# Antibody variants against a DUF2007 domain-containing protein from Pseudonocardia

Target sequence: MVELLRTADQVMLSFARALLTGSGIDHQVAGRLDGDPPVGGSQPRLLVPDDRLDDARWVLADAGLLETATR

Starting Fv, with heavy (H:) and light (L:) chains each numbered sequentially: VH: EVKLQQSGAELARPGTSVKLSCKASGYTFTSQAMQWIKQRPGQGLEWIGAVLIEDSSARFSQKFKGKATLTADKSSSTAYMQLSSLSSEDSAVYFCARRGKVRVGGGLSPLAYWGQGTSVTVSA VL: DIVMTQSQKFMSTSIGDRVSITCKASQNIGKFLAWYQQKPGQSPKLLIYSASNRHTGVPDRFIGSESGTDFTLTISNMQSEDLADYFCQQTLTEYVAFGAGTKLELK

Predicted structure:
Amino acid sequence: MVELLRTADQVMLSFARALLTGSGIDHQVAGRLDGDPPVGGSQPRLLVPDDRLDDARWVLADAGLLETATR
Amino acid sequence: EVKLQQSGAELARPGTSVKLSCKASGYTFTSQAMQWIKQRPGQGLEWIGAVLIEDSSARFSQKFKGKATLTADKSSSTAYMQLSSLSSEDSAVYFCARRGKVRVGGGLSPLAYWGQGTSVTVSA
Amino acid sequence: DIVMTQSQKFMSTSIGDRVSITCKASQNIGKFLAWYQQKPGQSPKLLIYSASNRHTGVPDRFIGSESGTDFTLTISNMQSEDLADYFCQQTLTEYVAFGAGTKLELK
């Protein structure tokens, strides 16, 4: 599992997860999901399998999330 | 206003290549992928593939792998499609298209913006 | 791969009629379906997104609906300018797939 996206924006995170689910890409969220603000860079991270990272990046970029798909 | 202006009609011989262009205006060119669609006379629409302008990565339907190459020039806001090893099967109208901005929940936005199409005729 | 099937290639209708064009997905795609209209010599135009939402400028007579994997575009009170080809497209995944199209003709 590798990091695809890191964000405190729960709406964006929910949308990204829905896109991955629709495309059949397994994913997990690491870090706090209950809306707590990040502490010291502990933002929620959206993780995907290593061999699906390029597919996941494509789907997010194709959906117009290019600016959020940066490292 | 979003506009996609495609290059003019092409006449080509079998076995050669052609390069079609699609000039975009009215939006930030790098913010959206460019899609390419084929339509043979009297036939339906076939998706060829898409290019992500920002990093130039491209994906294709399986049918068009090795047939089409998708590129873009950020400085001129122009996307290109090259078709190689042309045969009569490649005679068609080719469209460039872009997804709309409407977020649709868990799915992808539909193709809201289309170019006018470029006719390619391959004949001996 | 998701396959979109439009089983009727041609449909005959008359001005003022209600006509329904159908499209079936090979698997569950939720509401993620679009409809396009294409007139001879023109590029396709988006009509409906998310199965039932009209795109900007589309007349109220165009009505999209779904039941499971069956999708329907209905034209109530058909007009002469509605004579065209109609295509469905799944929008669930990044792999674009169109139906083969349905041509609407006068009786």

All structures and binding outcomes described here are computed predictions rather than measurements.

## Variant 1: H:A58I

The mutation H:A58I, in CDR-H2, is predicted to be harmful. H:Ala58 only grazes the target's Trp58 (target residues carry no prefix), and the larger isoleucine does no more. Meanwhile, neighboring H:Arg59 stops resting against Asp55, so the branched side chain may disturb the loop without adding useful contact. The starting design remains the template, the best design so far.

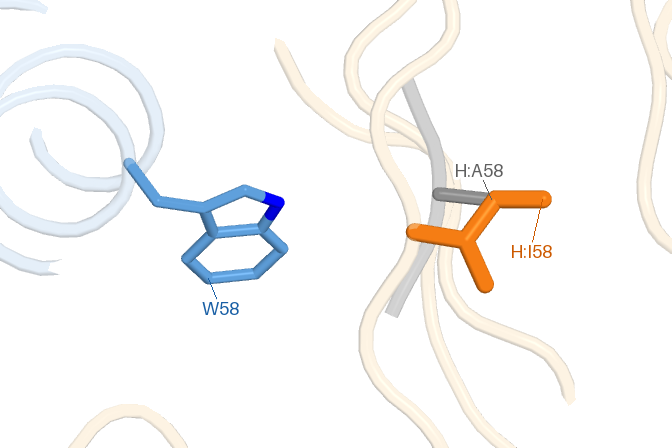
H:A58I beside Trp58, with the old side chain in gray, the new one in orange and target residues in blue. Only one of the repeated predictions is pictured each time, with dashes for its possible hydrogen bonds; the description keeps to bonds found in a majority of the models.

## Variant 2: H:G107Q, H:L108K, L:L92T

With H:G107Q and H:L108K in CDR-H3 and L:L92T in CDR-L3, the antibody is less likely to bind, by the model. H:Lys108 reaches Val59 and forms a salt bridge with Asp62, but gives up leucine's nonpolar contacts with Leu19 and Ala63. H:Gln107 stays as peripheral as glycine, and L:Thr92 loses most of leucine's contact with Gly22. L:Glu94 also lets go of Ser23 and Val59. The new charge pair apparently cannot offset these losses, though no single mutation can be blamed.

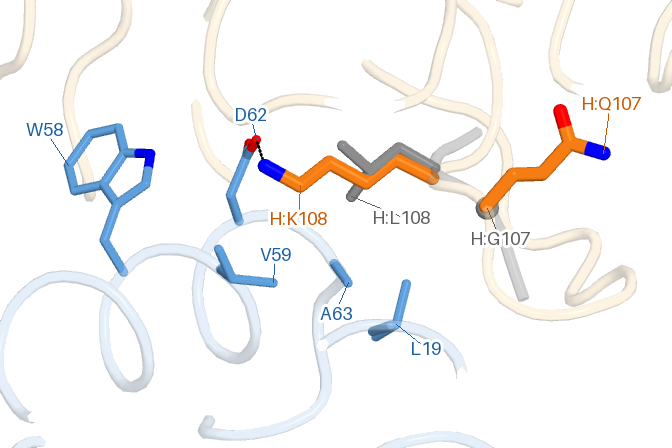
H:L108K and H:G107Q with Leu19, Trp58, Val59, Asp62 and Ala63.

## Variant 3: H:L52Q, H:G106N, L:T91Y

The combination of H:L52Q, H:G106N and L:T91Y is predicted to be harmful. In the template, H:Leu52 of CDR-H2 lies against Trp58 and Ala61, H:Gly106 of CDR-H3 skims Phe15, Ala18 and Leu19, and L:Thr91 of CDR-L3 makes no lasting target contact. The variant cannot be placed reliably on the target, so its contacts offer no explanation.

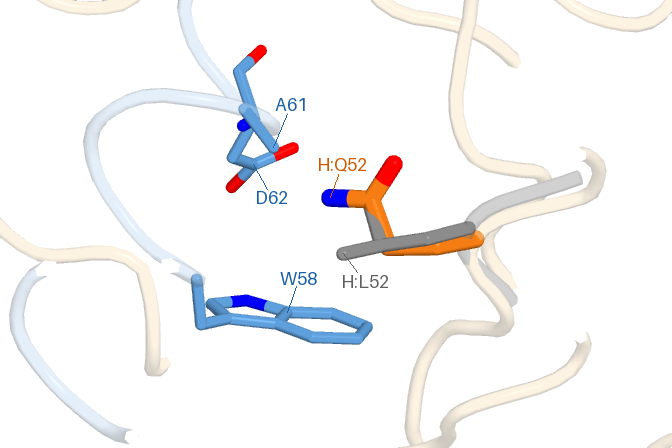
H:L52Q with Trp58, Ala61 and Asp62.

## Variant 4: H:R99Y

H:R99Y, in CDR-H3, makes the antibody far less likely to bind, by the model. H:Arg99 lies against Asp62 and forms a salt bridge with it. Tyrosine has no positive charge to offer the carboxylate, which may be why no dependable binding arrangement emerges.

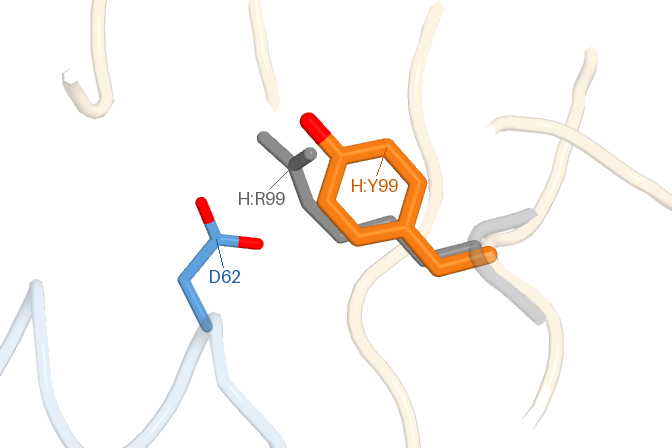
H:R99Y near Asp62, with the variant laid onto the template's pose.

## Variant 5: H:L52Q

On its own, H:L52Q is predicted to be harmful. Glutamine keeps leucine's contacts with Trp58 and Ala61, and H:Glu54 now touches Thr68, but L:Glu94 loses its hydrogen bond to Ser23 and its contact with Val59. A polar amide probably suits this nonpolar surface less well than leucine. Because the complex is still defined, this mutation alone does not account for the uncertain placement of variant 3.

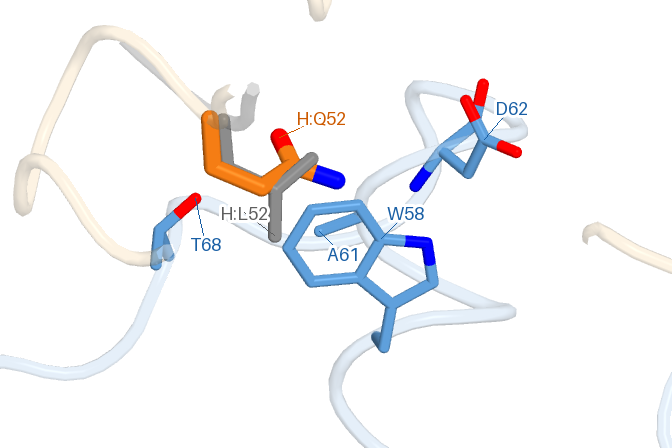
H:L52Q with Trp58, Ala61, Asp62 and Thr68.

## Variant 6: L:E94V

The CDR-L3 mutation L:E94V is predicted to be helpful. Valine gives up glutamate's hydrogen bond to Ser23, keeps the contacts with Trp58 and Val59, and also touches Asp62. Removing a negative charge near this hydrophobic patch and its acidic neighbor may be favorable.

The whole antibody also shifts, so the benefit need not be local. H:Leu52 reaches Asp62, H:Val102 meets Gly64, and the H:Ser57 backbone hydrogen-bonds to Trp58. In exchange, close packing is lost between H:Arg59 and Asp55, H:Arg99 and Asp62, and H:Arg103 and Phe15. This variant becomes the template.

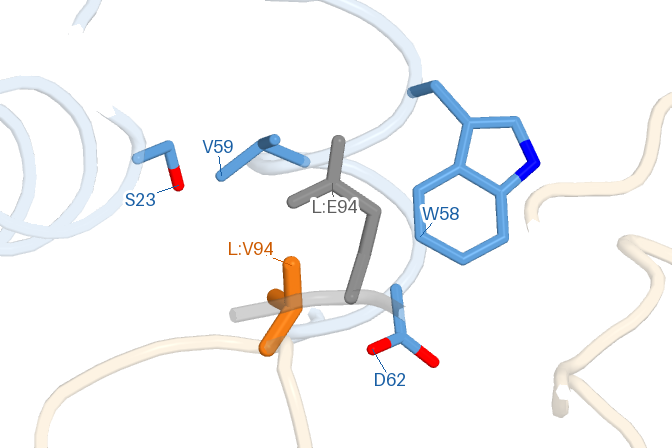
L:E94V with Ser23, Trp58, Val59 and Asp62.

## Variant 7: H:A33S, H:L108F, L:V94E

Combining H:A33S and H:L108F with the reversion L:V94E gives an antibody that is more likely to bind, by the model. In CDR-H1, H:Ser33 hydrogen-bonds to Asp62, which alanine only brushed. H:Phe108 keeps leucine's contacts with Leu19 and Ala63, and its broad ring extends to Val59 and Asp62. L:Glu94 leaves Asp62 and recovers its hydrogen bond to Ser23.

The antibody shifts again. H:Arg59 hydrogen-bonds to the Asp54 backbone, while H:Arg103 returns to Phe15 and hydrogen-bonds to the Gly64 backbone. The H:Ser57 hydrogen bond disappears, as do the contacts of H:Val102 with Gly64 and L:Thr93 with Gly22. Better polar pairing and fuller nonpolar coverage plausibly explain the gain, but the mutations' separate contributions are unknown. All three pass into the new template.

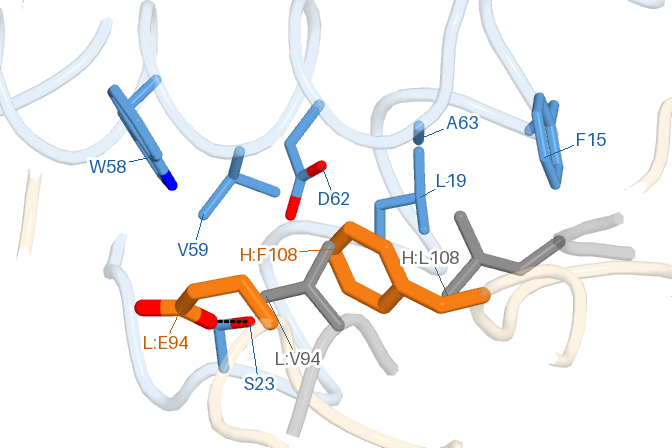
H:L108F and L:V94E with Phe15, Leu19, Ser23, Trp58, Val59, Asp62 and Ala63.

## Variant 8: H:R59I

H:R59I, in CDR-H2, is predicted to be very harmful. The arginine lies along Trp58 and Asp55, forms a salt bridge with Asp55 and hydrogen-bonds to the Asp54 backbone. Isoleucine can supply nonpolar surface but neither polar interaction, a likely reason why the complex becomes poorly defined.

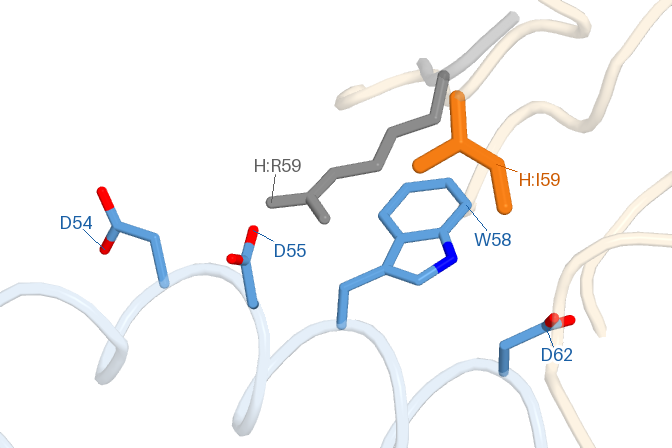
H:R59I near Asp54, Asp55, Trp58 and Asp62, with the variant laid onto the template's pose.

## Variant 9: H:R99W

With H:R99W, binding is much less likely, by the model. The salt bridge to Asp62 cannot form, and the antibody has no convincing placement. Tryptophan, like tyrosine, can donate a hydrogen bond, but that appears to be no substitute for arginine's charge and flexible reach.

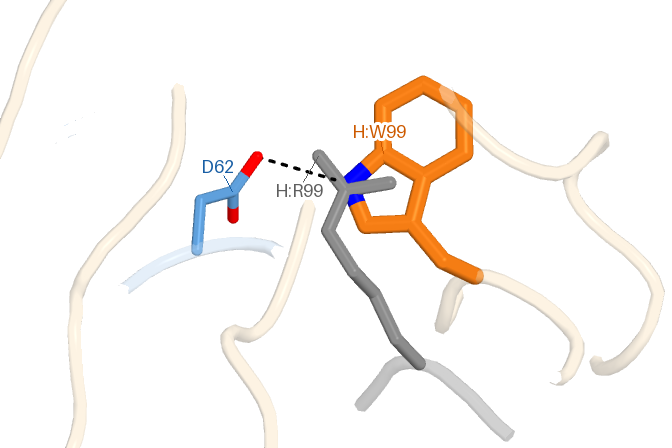
H:R99W near Asp62.

## Variant 10: H:G106F

The mutation H:G106F is predicted to be harmful. Where glycine only skimmed the target, phenylalanine lies against Ser14, Phe15 and Ala18, yet H:Arg103 loses its hydrogen bond to the Gly64 backbone. Glycine may allow a CDR-H3 shape that is worth more than the added contact.

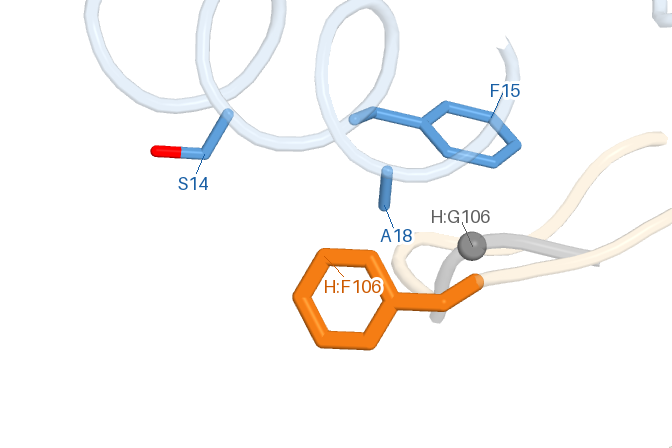
H:G106F with Ser14, Phe15 and Ala18.

## Variant 11: H:G107Y

H:G107Y leaves the antibody less likely to bind, by the model. Despite its size, tyrosine touches Phe15 and Leu19 as lightly as glycine does, and L:Leu92 loses its contact with Gly22. The ring seems to add bulk without finding a surface to cover.

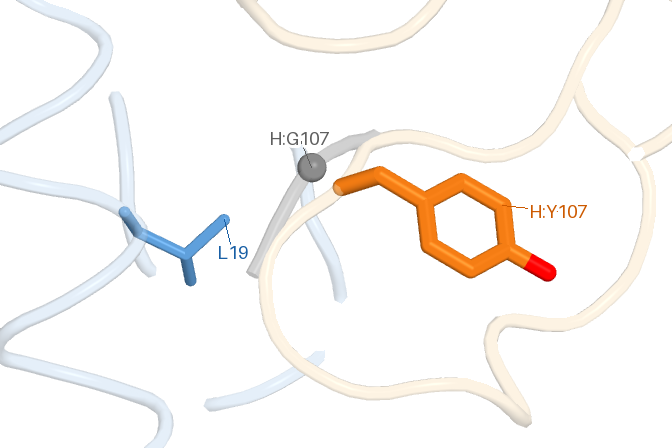
H:G107Y near Leu19.

## Variant 12: H:L52P

For H:L52P, the predicted effect is strongly harmful. H:Leu52 covers Trp58, Ala61 and Asp62 in the template, whereas the proline variant cannot be positioned with confidence. Proline is shorter and restricts the backbone, so it may both remove contact and distort CDR-H2. This would explain why it costs more than glutamine did in the earlier template.

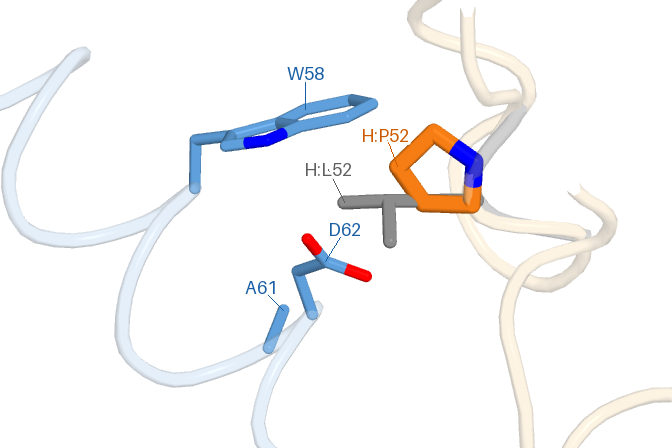
H:L52P near Trp58, Ala61 and Asp62, with the variant laid onto the template's pose.

## Variant 13: H:S57G, H:G106P, H:F108D

Together, H:S57G, H:G106P and H:F108D make binding far less likely, by the model. H:Ser57 of CDR-H2 and H:Gly106 only graze the target, while H:Phe108 spans Leu19, Val59, Asp62 and Ala63. No reliable complex is obtained. Aspartate would put a negative charge beside Asp62 and nonpolar residues, and the other mutations alter loop flexibility, so any of them could contribute.

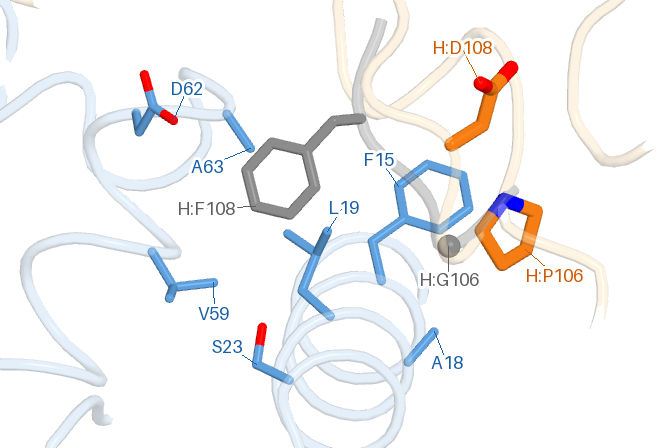
H:F108D and H:G106P with Phe15, Ala18, Leu19, Ser23, Val59, Asp62 and Ala63.

## Variant 14: H:R99G

Removing the side chain with H:R99G is predicted to be very harmful. The partner for Asp62 is gone, and the antibody's position is again uncertain. Since glycine fares badly just as the aromatic residues do, the loss of the salt bridge is a better common explanation than crowding.

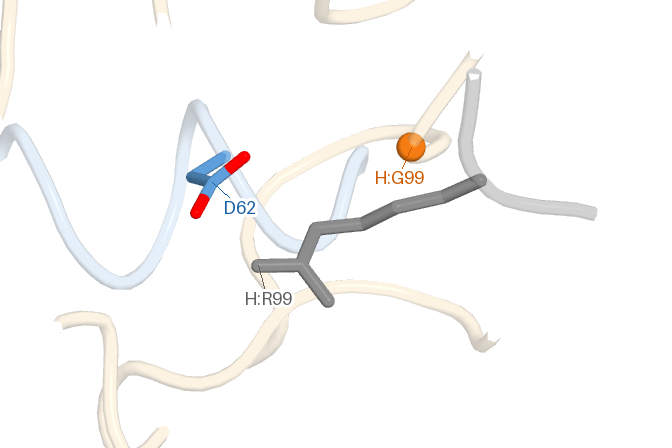
H:R99G near Asp62, with the variant laid onto the template's pose.

## Variant 15: H:V51D, H:R103M, L:T93V

The variant carrying H:V51D, H:R103M and L:T93V is less likely to bind, by the model. In CDR-H3, H:Met103 lacks arginine's hydrogen bond to the Gly64 backbone and only brushes Phe15, although H:Val102 now meets both residues. In CDR-H2, H:Asp51 loses valine's faint contact with Trp58, and H:Arg59 loses its bond to the Asp54 backbone. L:Val93, like threonine, remains marginal to Gly22 and Ser23. The missing hydrogen bonds may matter, but the mutations cannot be judged separately.

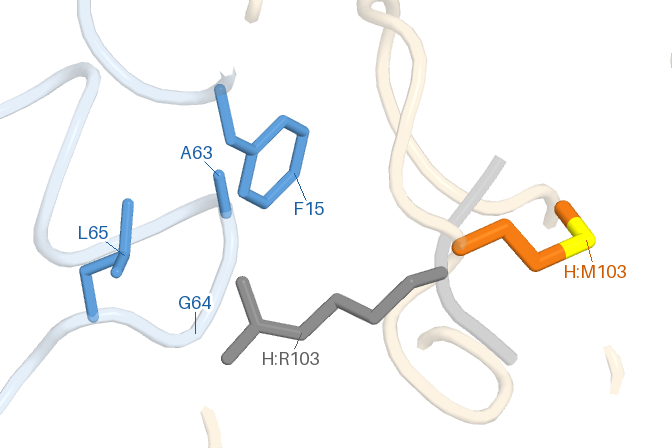
H:R103M with Phe15, Ala63, Gly64 and Leu65.

## Variant 16: H:S33T, H:R99A, H:F108H

The set H:S33T, H:R99A and H:F108H is predicted to be severely harmful. All three original residues meet Asp62: serine by a hydrogen bond, arginine by a salt bridge and phenylalanine by packing. The variant finds no trustworthy placement. Given the other substitutions at H:Arg99, its loss could suffice, so little can be concluded about threonine or histidine.

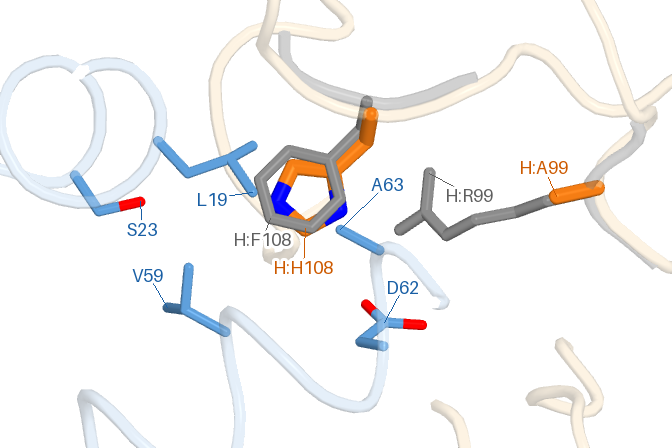
H:F108H and H:R99A near Leu19, Ser23, Val59, Asp62 and Ala63, with the variant laid onto the template's pose.

## Variant 17: H:F108K

H:F108K makes the antibody less likely to bind, by the model. Lysine still touches Leu19 and hydrogen-bonds to its backbone and to Ser23, but leaves Val59, Asp62 and Ala63. H:Ser33 and H:Arg99 settle against Asp62, while the bonds from H:Arg59 and H:Arg103 to the target backbone are lost. Here and in variant 2, lysine finds polar partners, yet the site appears to prefer nonpolar coverage.

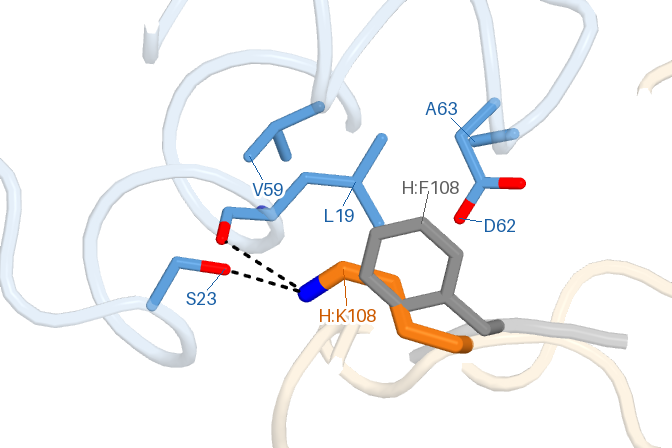
H:F108K with Leu19, Ser23, Val59, Asp62 and Ala63.

## The final design

Variant 7 is the best overall. It differs from the start only by H:A33S and H:L108F, since L:Glu94 is restored. It is far more likely to bind than the starting antibody, by the model, although confidence in its interface is moderate.

Final sequence: VH: EVKLQQSGAELARPGTSVKLSCKASGYTFTSQSMQWIKQRPGQGLEWIGAVLIEDSSARFSQKFKGKATLTADKSSSTAYMQLSSLSSEDSAVYFCARRGKVRVGGGFSPLAYWGQGTSVTVSA VL: DIVMTQSQKFMSTSIGDRVSITCKASQNIGKFLAWYQQKPGQSPKLLIYSASNRHTGVPDRFIGSESGTDFTLTISNMQSEDLADYFCQQTLTEYVAFGAGTKLELK

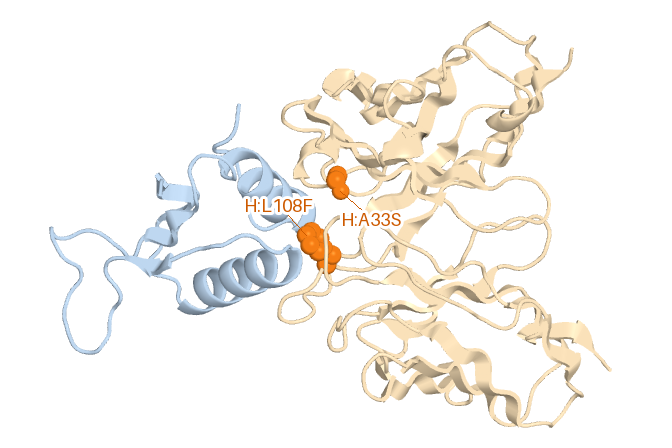
The final complex, with the target in pale blue, the antibody in pale orange and side chains that differ from the start as orange spheres.

## What the target wants from a binder

The predictions favor positive charges at two acidic sites on the target's helical surface. Asp62 pairs with H:Arg99, supported by hydrogen bonds from H:Ser33 and H:Gln35, and Asp55 pairs with H:Arg59. Every tested replacement of these arginines carries a large predicted cost.

Around these sites, the predictions favor nonpolar coverage: H:Ala50 and H:Leu52 against Trp58, and a large hydrophobic residue such as H:Phe108 across Leu19, Val59 and Ala63. H:Arg103 meets Phe15 and the Gly64 backbone, and L:Leu92 covers Gly22. Position L:94, beside Trp58 and Val59, is less settled: valine is favored in the starting antibody, but the best design carries glutamate.

The predictions argue against lysine at H:108, glutamine or proline at H:52, isoleucine at H:58, and aromatic rings in place of H:Gly106 or H:Gly107. They favor added contact only where the existing salt bridges and loop arrangement appear to survive.